# Reading a nanobody interface on a YlxR protein, mutation by mutation

The target is a YlxR domain-containing protein from Bacillales, and the sequence used here may be just one domain of it.

Target sequence: MKQRKVPLRKCVACQEMMPKKTLIRIVRSPEGEVSIDLTGKKSGRGAYLCGKTECFKLAHKSRALDRALKAPVGNEVYEQLARDFLAVEDEFLAAQAREEDEDE

The binder is a nanobody (VHH) of 120 residues, which starts as: QGQLVESGGGLVQPGGSLRLSCADAGDTFSNNVMAWYRQAPGKERELVARIASTGITGYADFVKGRFTISRDNAKSTLYLQMNSLKPEDTAMYYCARIELSLSFDLYDYWGQGTRVTVSA

This is the structural model for those sequences.
């Protein structure tokens, strides 16, 4: 197995440090649009959340994305982000499991 | 409770294709996550695919590019295009609507299912 340096990021909701690849990136584009970045390639200011609905709920309650993205994030945006994540949740968790196996 | 109606199931040979449809008579289709689940006899129900109103999709690993979930919000209809079918795809296929309340509680609504049989 090749050793790899694993970049860590903090989940802005629960504050835990985790490998970046296990987190969902939320991006505020230069135009101000806030969305999930599944590829890591969207331009803009990013913030990271655990790939689980509880962290989206906590982020909404605490306004964590407003602070992390340095802009107001409306309630409708938090709700849509949570729905978008629900669509990919199982696939995201499965992809993380495969990547963990490959790193070992 | 009876608002989700699946159709398009049937008997097909291995390698064949089917297109499942799910009509949602409820008023909330266009804002909600929609999903396909399946359950083979004697097995637990498992996710096949989900799709958000924005078009973001997620698939179970076993799909491996063979199935495509899509939705038509104007017609309140969910689709599953199933290609390269295998005997292990034999199952009852269920349409689901997943609603997220303002308090972030989840509510699932299910159809009665449509049967897909892939004969060996």
């Amino acid at each position: 197995m090749k050793q790899r340096k694993v970049p860590l990021r903090k989940c802005v909701a629960c504050q835990e440090m985790m490998p970046k690849k296990t987190l969902i990136r939320i991006v505020r584009s230069p135009e101000g649009e806030v969305s999930i970045d599944l590829t890591g390639k969207k331009s803009g200011r990013g913030a990271y959340l655990c790939g689980k609905t509880e962290c989206f709920k906590l982020a909404h309650k605490s306004r964590a994305l407003d602070r992390a993205l340095k802009a107001p994030v409306g309630n409708e945006v938090y709700e849509q982000l949570a729905r978008d994540f629900l669509a990919v949740e199982d696939e995201f968790l499965a992809a993380q499991a495969r990547e963990e196996d490959e790193d070992e | 409770q009876g608002q989700l109606v699946e159709s398009g199931g049937g008997l097909v040979q291995p390698g064949g294709s089917l297109r499942l449809s799910c009509a949602d008579a409820g008023d909330t289709f266009s804002n909600n996550v929609m999903a396909w689940y399946r359950q083979a006899p004697g097995k637990e129900r498992e996710l096949v695919a989900r799709i958000a109103s924005t078009g973001i999709t997620g698939y179970a690993d076993f799909v491996k590019g063979r199935f495509t979930i899509s939705r038509d919000n104007a017609k309140s209809t969910l689709y599953l295009q199933m290609n390269s079918l295998k005997p292990e795809d034999t199952a009852m296929y269920y349409c689901a609507r997943i609603e997220l309340s303002l308090s972030f509680d989840l509510y699932d609504y299910w159809g009665q299912g449509t049967r897909v049989t892939v004969s060996a």

The site is mostly helical. One stretch of the target, from Tyr78 to Asp90, mixes charged residues with hydrophobic ones such as Leu86 and Ala87, and a neighbouring helix adds Phe56, Lys57 and His60. Of the nanobody's binding loops, CDR1 meets the target's Arg83, CDR2 lies along its Gln80, Asp84 and Ala87, and CDR3 reaches across to the neighbouring helix. Numbering runs sequentially along each chain and follows no antibody scheme.

All structures and binding effects here are computed, not measured. Each mutant is made from the best design so far, called the working design, and compared with it.

## 1. T54R

The T54R mutant is predicted to bind worse. In the working design, Thr54 of CDR2 rests against the target's Gln80 and Asp84 and forms a hydrogen bond with Asp84. Arginine could in principle pair with that aspartate, but the mutant cannot be placed reliably on the target. Its long side chain may be a poor substitute for a short, close-range hydroxyl.

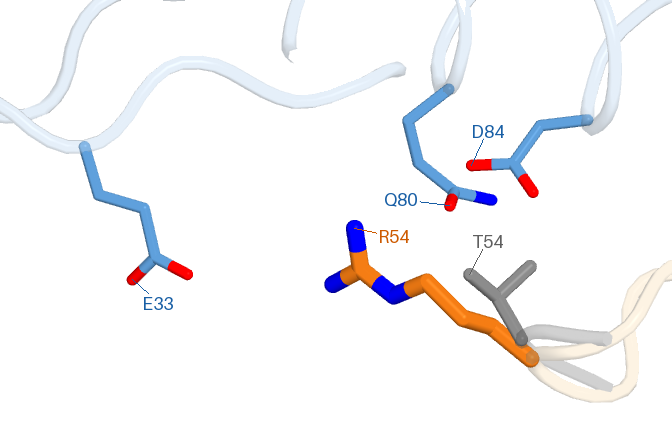
T54R, with the old side chain in gray, the new one in orange, and target residues Glu33, Gln80 and Asp84 in blue. Here and below, any dashes link polar atoms that lie close in one sampled model; some don't hold up in repeat predictions, and the text doesn't count them.

## 2. G58E

With G58E, the modelled interaction gets weaker. Gly58 of CDR2 makes a backbone-to-backbone hydrogen bond with the target's Ala87, which brings the chains close together. The glutamate version has no dependable binding geometry, perhaps because a side chain obstructs that approach.

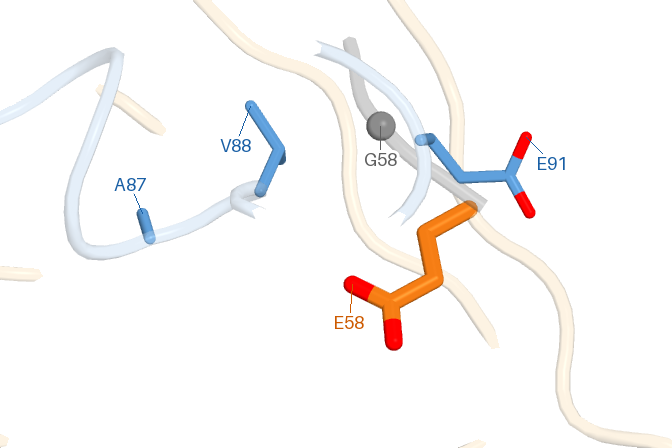
G58E beside target residues Ala87, Val88 and Glu91.

## 3. A52L

Predicted binding is greatly reduced by A52L. Ala52 of CDR2 only grazes the target's Arg83, Asp84 and Ala87, which might look like room to grow. Yet leucine yields no convincing complex, suggesting that the gap is too shallow for it.

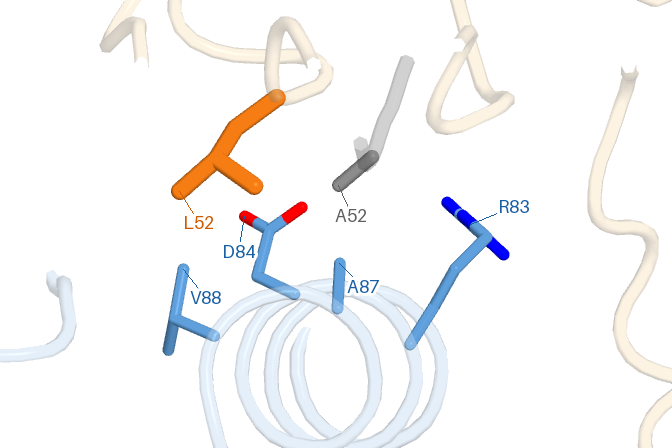
A52L among target residues Arg83, Asp84, Ala87 and Val88.

## 4. T54F

T54F underperforms in silico. Phenylalanine still touches the target's Asp84 but cannot make threonine's hydrogen bond, and it leaves the target's Gln80 for Ile36 and Leu38.

The nanobody shifts as well. Its Val33 gains contact with the target's Asp84 and Ala87, its Arg50 moves a hydrogen bond from the backbone of target Leu86 to that of Ala87, and its Leu47 loses the target's Asp90. The new hydrophobic contacts apparently do not repay what is lost.

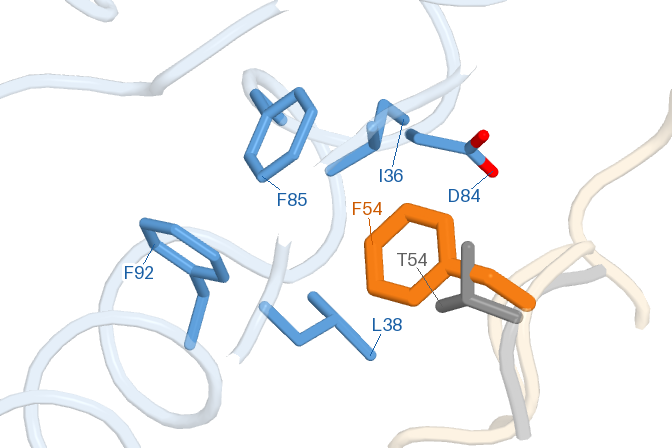
T54F, with the old binder laid onto the new pose, near target residues Ile36, Leu38, Asp84, Phe85 and Phe92.

## 5. G58F

G58F reduces predicted binding. Where glycine bonds to the backbone of the target's Ala87, phenylalanine leaves the placement of the nanobody uncertain. Since an acidic and an aromatic replacement both do worse, the likely problem is having a side chain here at all.

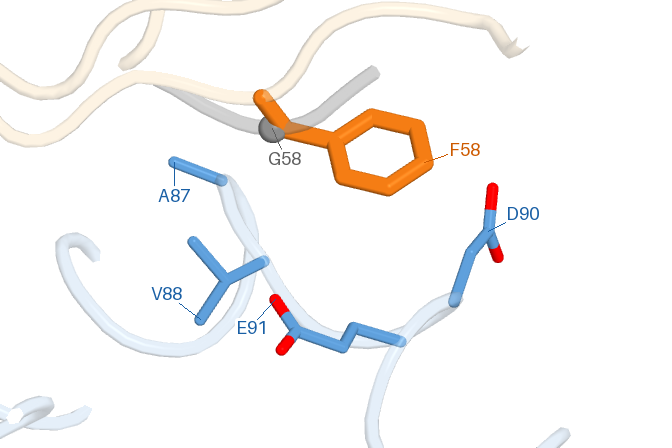
G58F with target residues Ala87, Val88, Asp90 and Glu91.

## 6. N31I

The modelled interaction gets stronger with N31I, and this mutation joins the working design. Position 31, in CDR1, forms a hydrogen bond to the target's Arg83 through its backbone, so the bond survives the change of side chain. Over in CDR2, Ser53 gains a hydrogen bond to the target's Gln80. Isoleucine adds no contact of its own, so the benefit may be indirect, through how the loops settle.

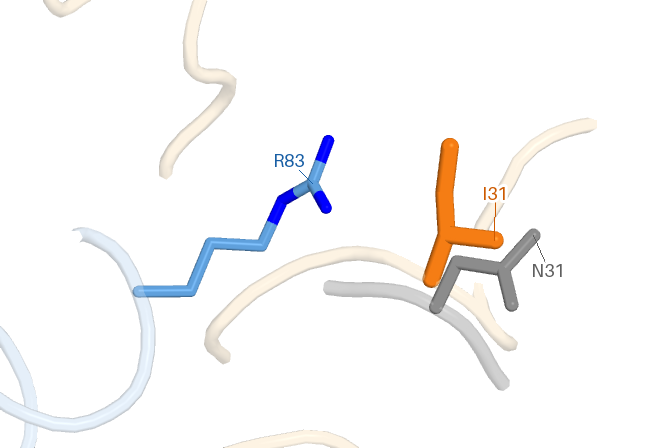
N31I next to the target's Arg83.

## 7. T54A

The T54A mutant is predicted to bind much worse. Alanine lacks the hydroxyl that lets threonine bond to the target's Asp84, and it offers less surface to that residue and to Gln80. No trustworthy arrangement of the complex emerges. With small and large replacements both faring poorly, the missing hydroxyl is a plausible common cause.

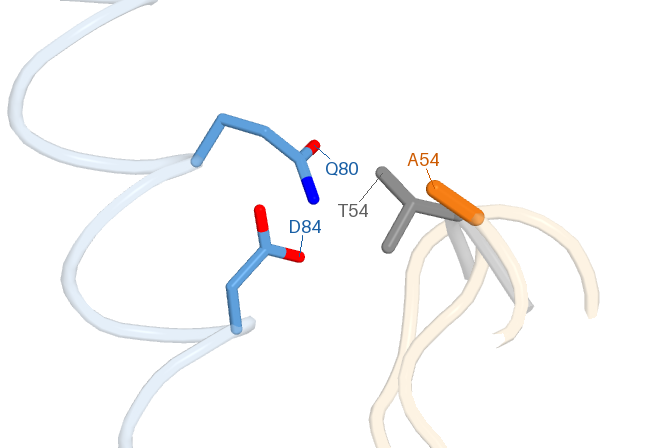
T54A facing target residues Gln80 and Asp84.

## 8. L102S

L102S outperforms the working design in silico and is kept alongside N31I. This CDR3 residue makes only glancing contact with the target's Glu79, as either leucine or serine, so the contacts do not explain the gain. A small polar residue may simply be more comfortable at the edge of the interface, beside an acid.

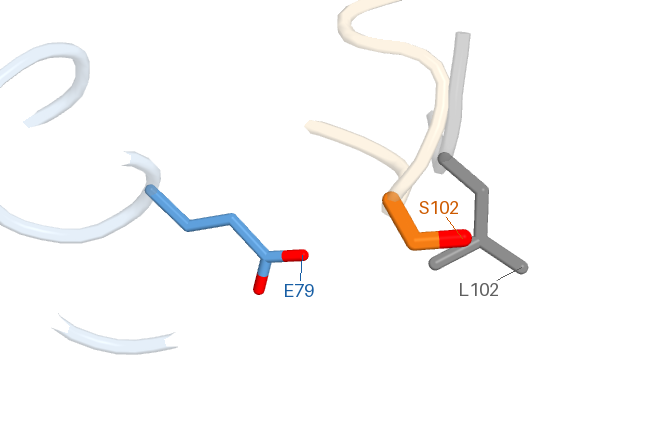
L102S near the target's Glu79.

## 9. F104I

Predicted binding is reduced with F104I. Phe104 of CDR3 nestles between the target's helices, against Phe56, Lys57 and His60 on one side and Tyr78, Glu79 and Ala82 on the other. Isoleucine keeps most of these neighbours but loses Tyr78 and Glu79, while the nanobody's Leu100 picks up the target's Ala82. A broad aromatic ring probably fills this space better than a smaller, branched side chain.

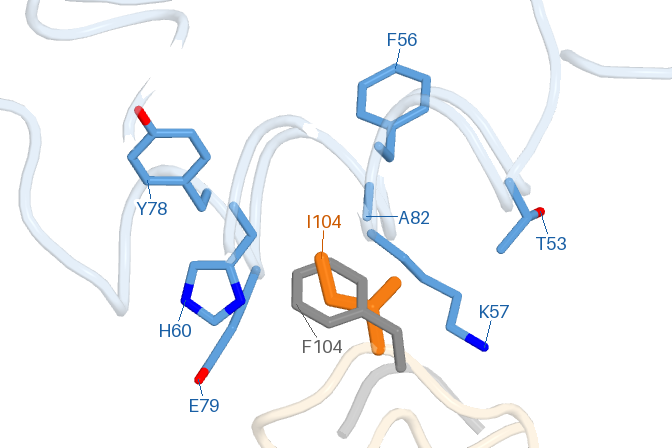
F104I amid target residues including Phe56, Lys57, His60, Tyr78, Glu79 and Ala82.

## 10. G58S

G58S makes the modelled interaction much weaker. The backbone hydrogen bond to the target's Ala87 disappears, and serine merely brushes that residue and Glu91. The nanobody's Arg50 loses its salt bridge to target Glu89, and its Leu47 and Thr54 part from target Asp90 and Gln80, respectively.

New contacts from the nanobody's Ile31, Val33 and Ser53 do not compensate. Even a small side chain seems unwelcome, whether through crowding or because the backbone needs glycine's freedom.

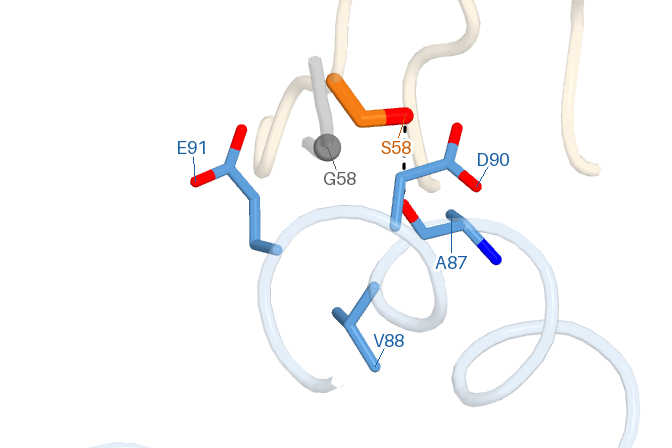
G58S alongside target residues Ala87, Val88, Asp90 and Glu91.

## 11. V33T

V33T underperforms by a wide margin in silico. Val33 of CDR1 lies against the target's Arg83 and Leu86, whereas threonine meets Ala87 in a shifted complex. The nanobody gains contacts through Ala52, Ser53 and Ile56, but loses the Arg50 salt bridge to target Glu89 and its packing against target Asp90 and Gln80.

Threonine has nearly the shape of valine, with a hydroxyl in place of a methyl. That points to polarity as the trouble, in a spot where valine can meet leucine and the hydrocarbon stem of arginine.

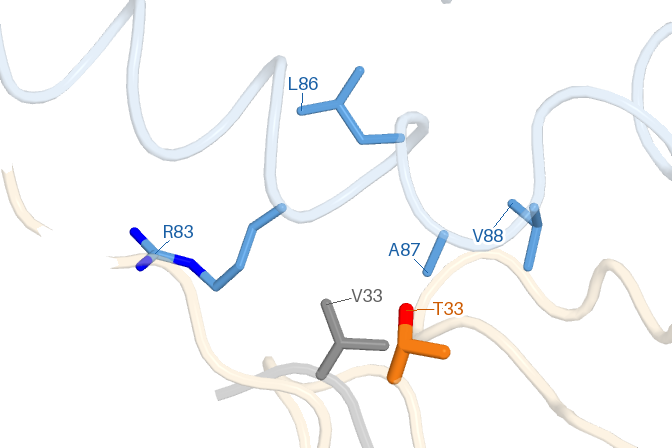
V33T with target residues Arg83, Leu86, Ala87 and Val88.

## 12. A52W

With A52W, the nanobody is predicted to bind far worse. Alanine sits just within reach of the target's Arg83, Asp84 and Ala87, and with tryptophan there is no well-defined complex to inspect. As with leucine, the added bulk probably holds CDR2 away from the helix.

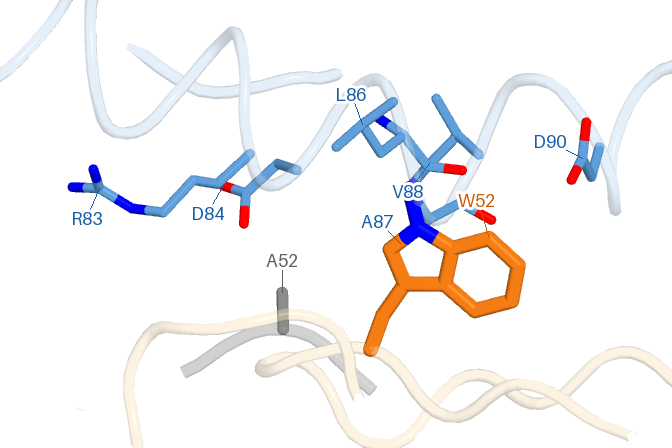
A52W and target residues Arg83, Asp84, Leu86, Ala87, Val88 and Asp90.

## 13. Y59D

The modelled interaction weakens with Y59D. Tyr59 of CDR2 uses its backbone to form a hydrogen bond with the target's Glu91, while aspartate retains only a faint contact. Repulsion between the acidic side chains is a reasonable explanation, and it suggests that even a backbone bond can depend on the attached side chain.

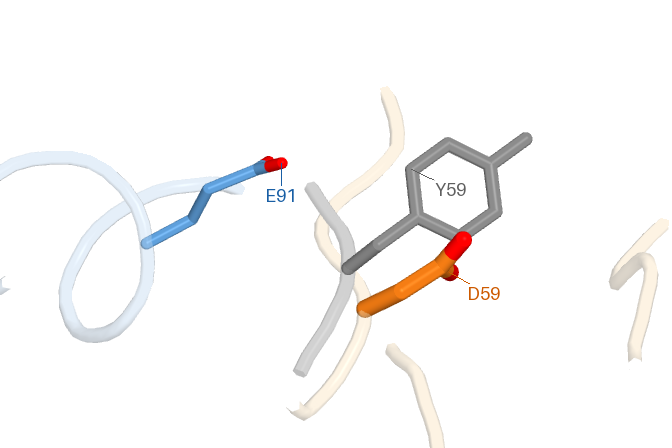
Y59D beside the target's Glu91.

## 14. L100W

L100W sharply reduces predicted binding. Leu100 of CDR3 leans on the target's Glu79 and Arg83, whose side chains offer nonpolar stems beneath their charged tips. The tryptophan mutant finds no clear seat on the target, possibly because its rigid rings are too large to lie in the same place.

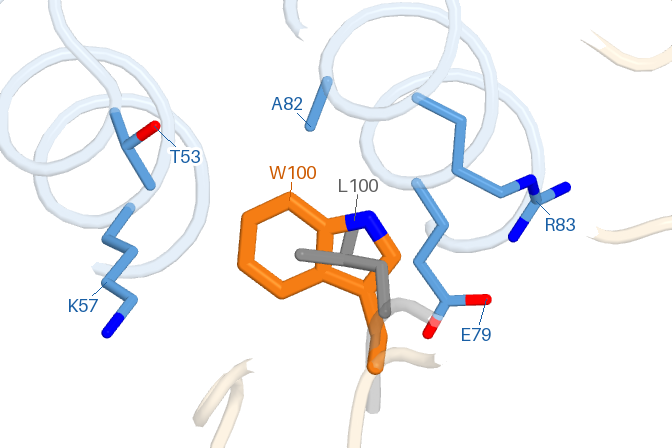
L100W among target residues Thr53, Lys57, Glu79, Ala82 and Arg83.

## 15. A52R

The A52R mutant falls far behind the working design in silico. Alanine's light contacts with the target's Arg83, Asp84 and Ala87 give way to a complex too uncertain to interpret. The nearby aspartate might seem a good partner for arginine, but aliphatic, aromatic and charged replacements all do much worse here. Size is the simplest shared explanation.

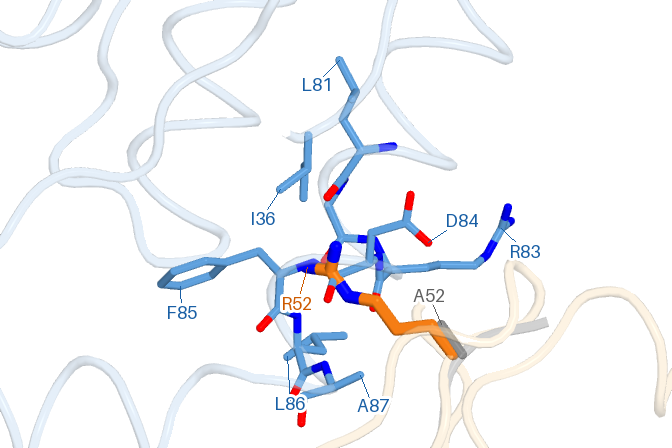
A52R, with the mutant laid onto the earlier design's pose, near the target's Ile36 and Leu81 through Ala87.

## 16. L106V

Predicted binding is improved by L106V, which is carried forward with N31I and L102S. Both leucine and valine at this CDR3 position sit against the target's Leu86, so the contacts leave the improvement unexplained. The shorter, less flexible valine may make the same hydrophobic contact more easily.

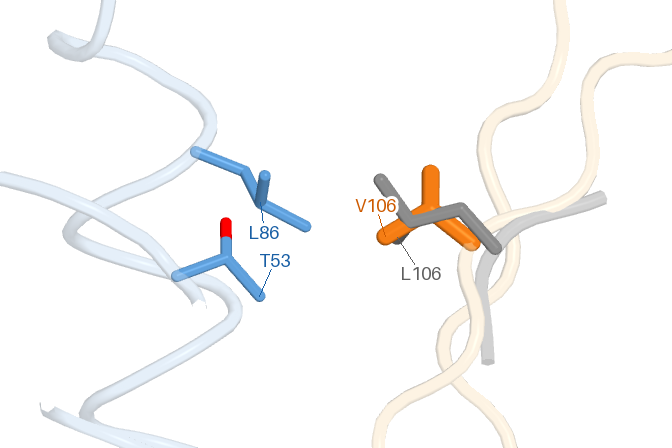
L106V with target residues Thr53 and Leu86.

## 17. F104Y

F104Y leaves predicted binding about unchanged, and the working design keeps phenylalanine. Tyrosine holds on to the target's Phe56, Lys57, His60 and Ala82, adds contact with Thr53 and a hydrogen bond to His60, and gives up Tyr78 and Glu79. The nanobody's Leu100 trades target Glu79 for Ala82 and Leu86, and its Val33 gains target Ala87. Gains and losses appear to balance. Isoleucine also loses the target's Tyr78 and Glu79 but does worse, so the ring itself seems to matter most.

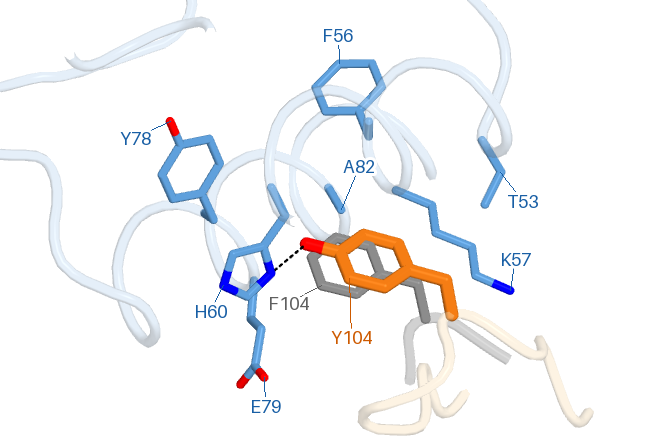
F104Y surrounded by target residues Thr53, Phe56, Lys57, His60, Tyr78, Glu79 and Ala82.

## 18. T54S

The T54S mutant is predicted to bind about as well as the working design, so threonine stays. Serine gives up threonine's snug fit against the target's Gln80 and Asp84 but preserves the hydrogen bond to Asp84. Set beside the arginine, phenylalanine and alanine mutants, this suggests that the hydroxyl is the valuable part of the side chain.

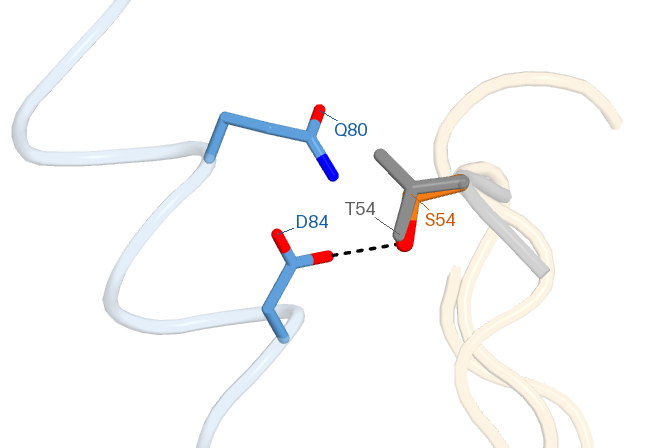
T54S facing target residues Gln80 and Asp84.

## The resulting design

The best design overall is mutant 16, which carries N31I, L102S and L106V. It is predicted to bind far better than the starting nanobody, and its interface is modelled with confidence.

Final sequence: QGQLVESGGGLVQPGGSLRLSCADAGDTFSINVMAWYRQAPGKERELVARIASTGITGYADFVKGRFTISRDNAKSTLYLQMNSLKPEDTAMYYCARIELSSSFDVYDYWGQGTRVTVSA

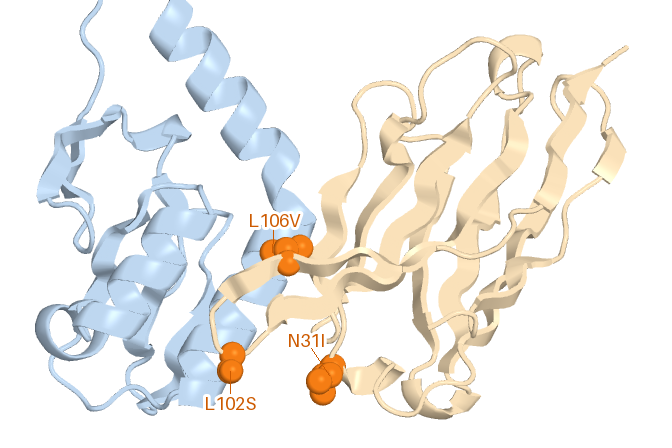
The whole final complex, with the target in pale blue, the binder in pale orange and the side chains that differ from the start as orange spheres.

## What this target wants from a binder

The predictions favor a compact CDR2 lying close to the target helix. That means alanine at nanobody position 52, threonine or serine at 54 to bond with the target's Asp84, and glycine at 58 for the backbone bond to the target's Ala87. The nanobody's Arg50, though never varied, forms salt bridges with the target's Glu89 and Asp90 in the final model.

Elsewhere they favor well-fitted, largely nonpolar side chains on the binder: phenylalanine or tyrosine at 104 between the target's helices, valine at 33 and leucine at 100 against its Arg83, and valine at 106 against its Leu86. Isoleucine at 31 and serine at 102 also help predicted binding, for less obvious reasons.

The binder changes to avoid, by these predictions, are extra bulk at 52 or 100, a side chain at 58, loss of the hydroxyl at 54 or the ring at 104, added polarity at 33, and an acid at 59 near the target's Glu91.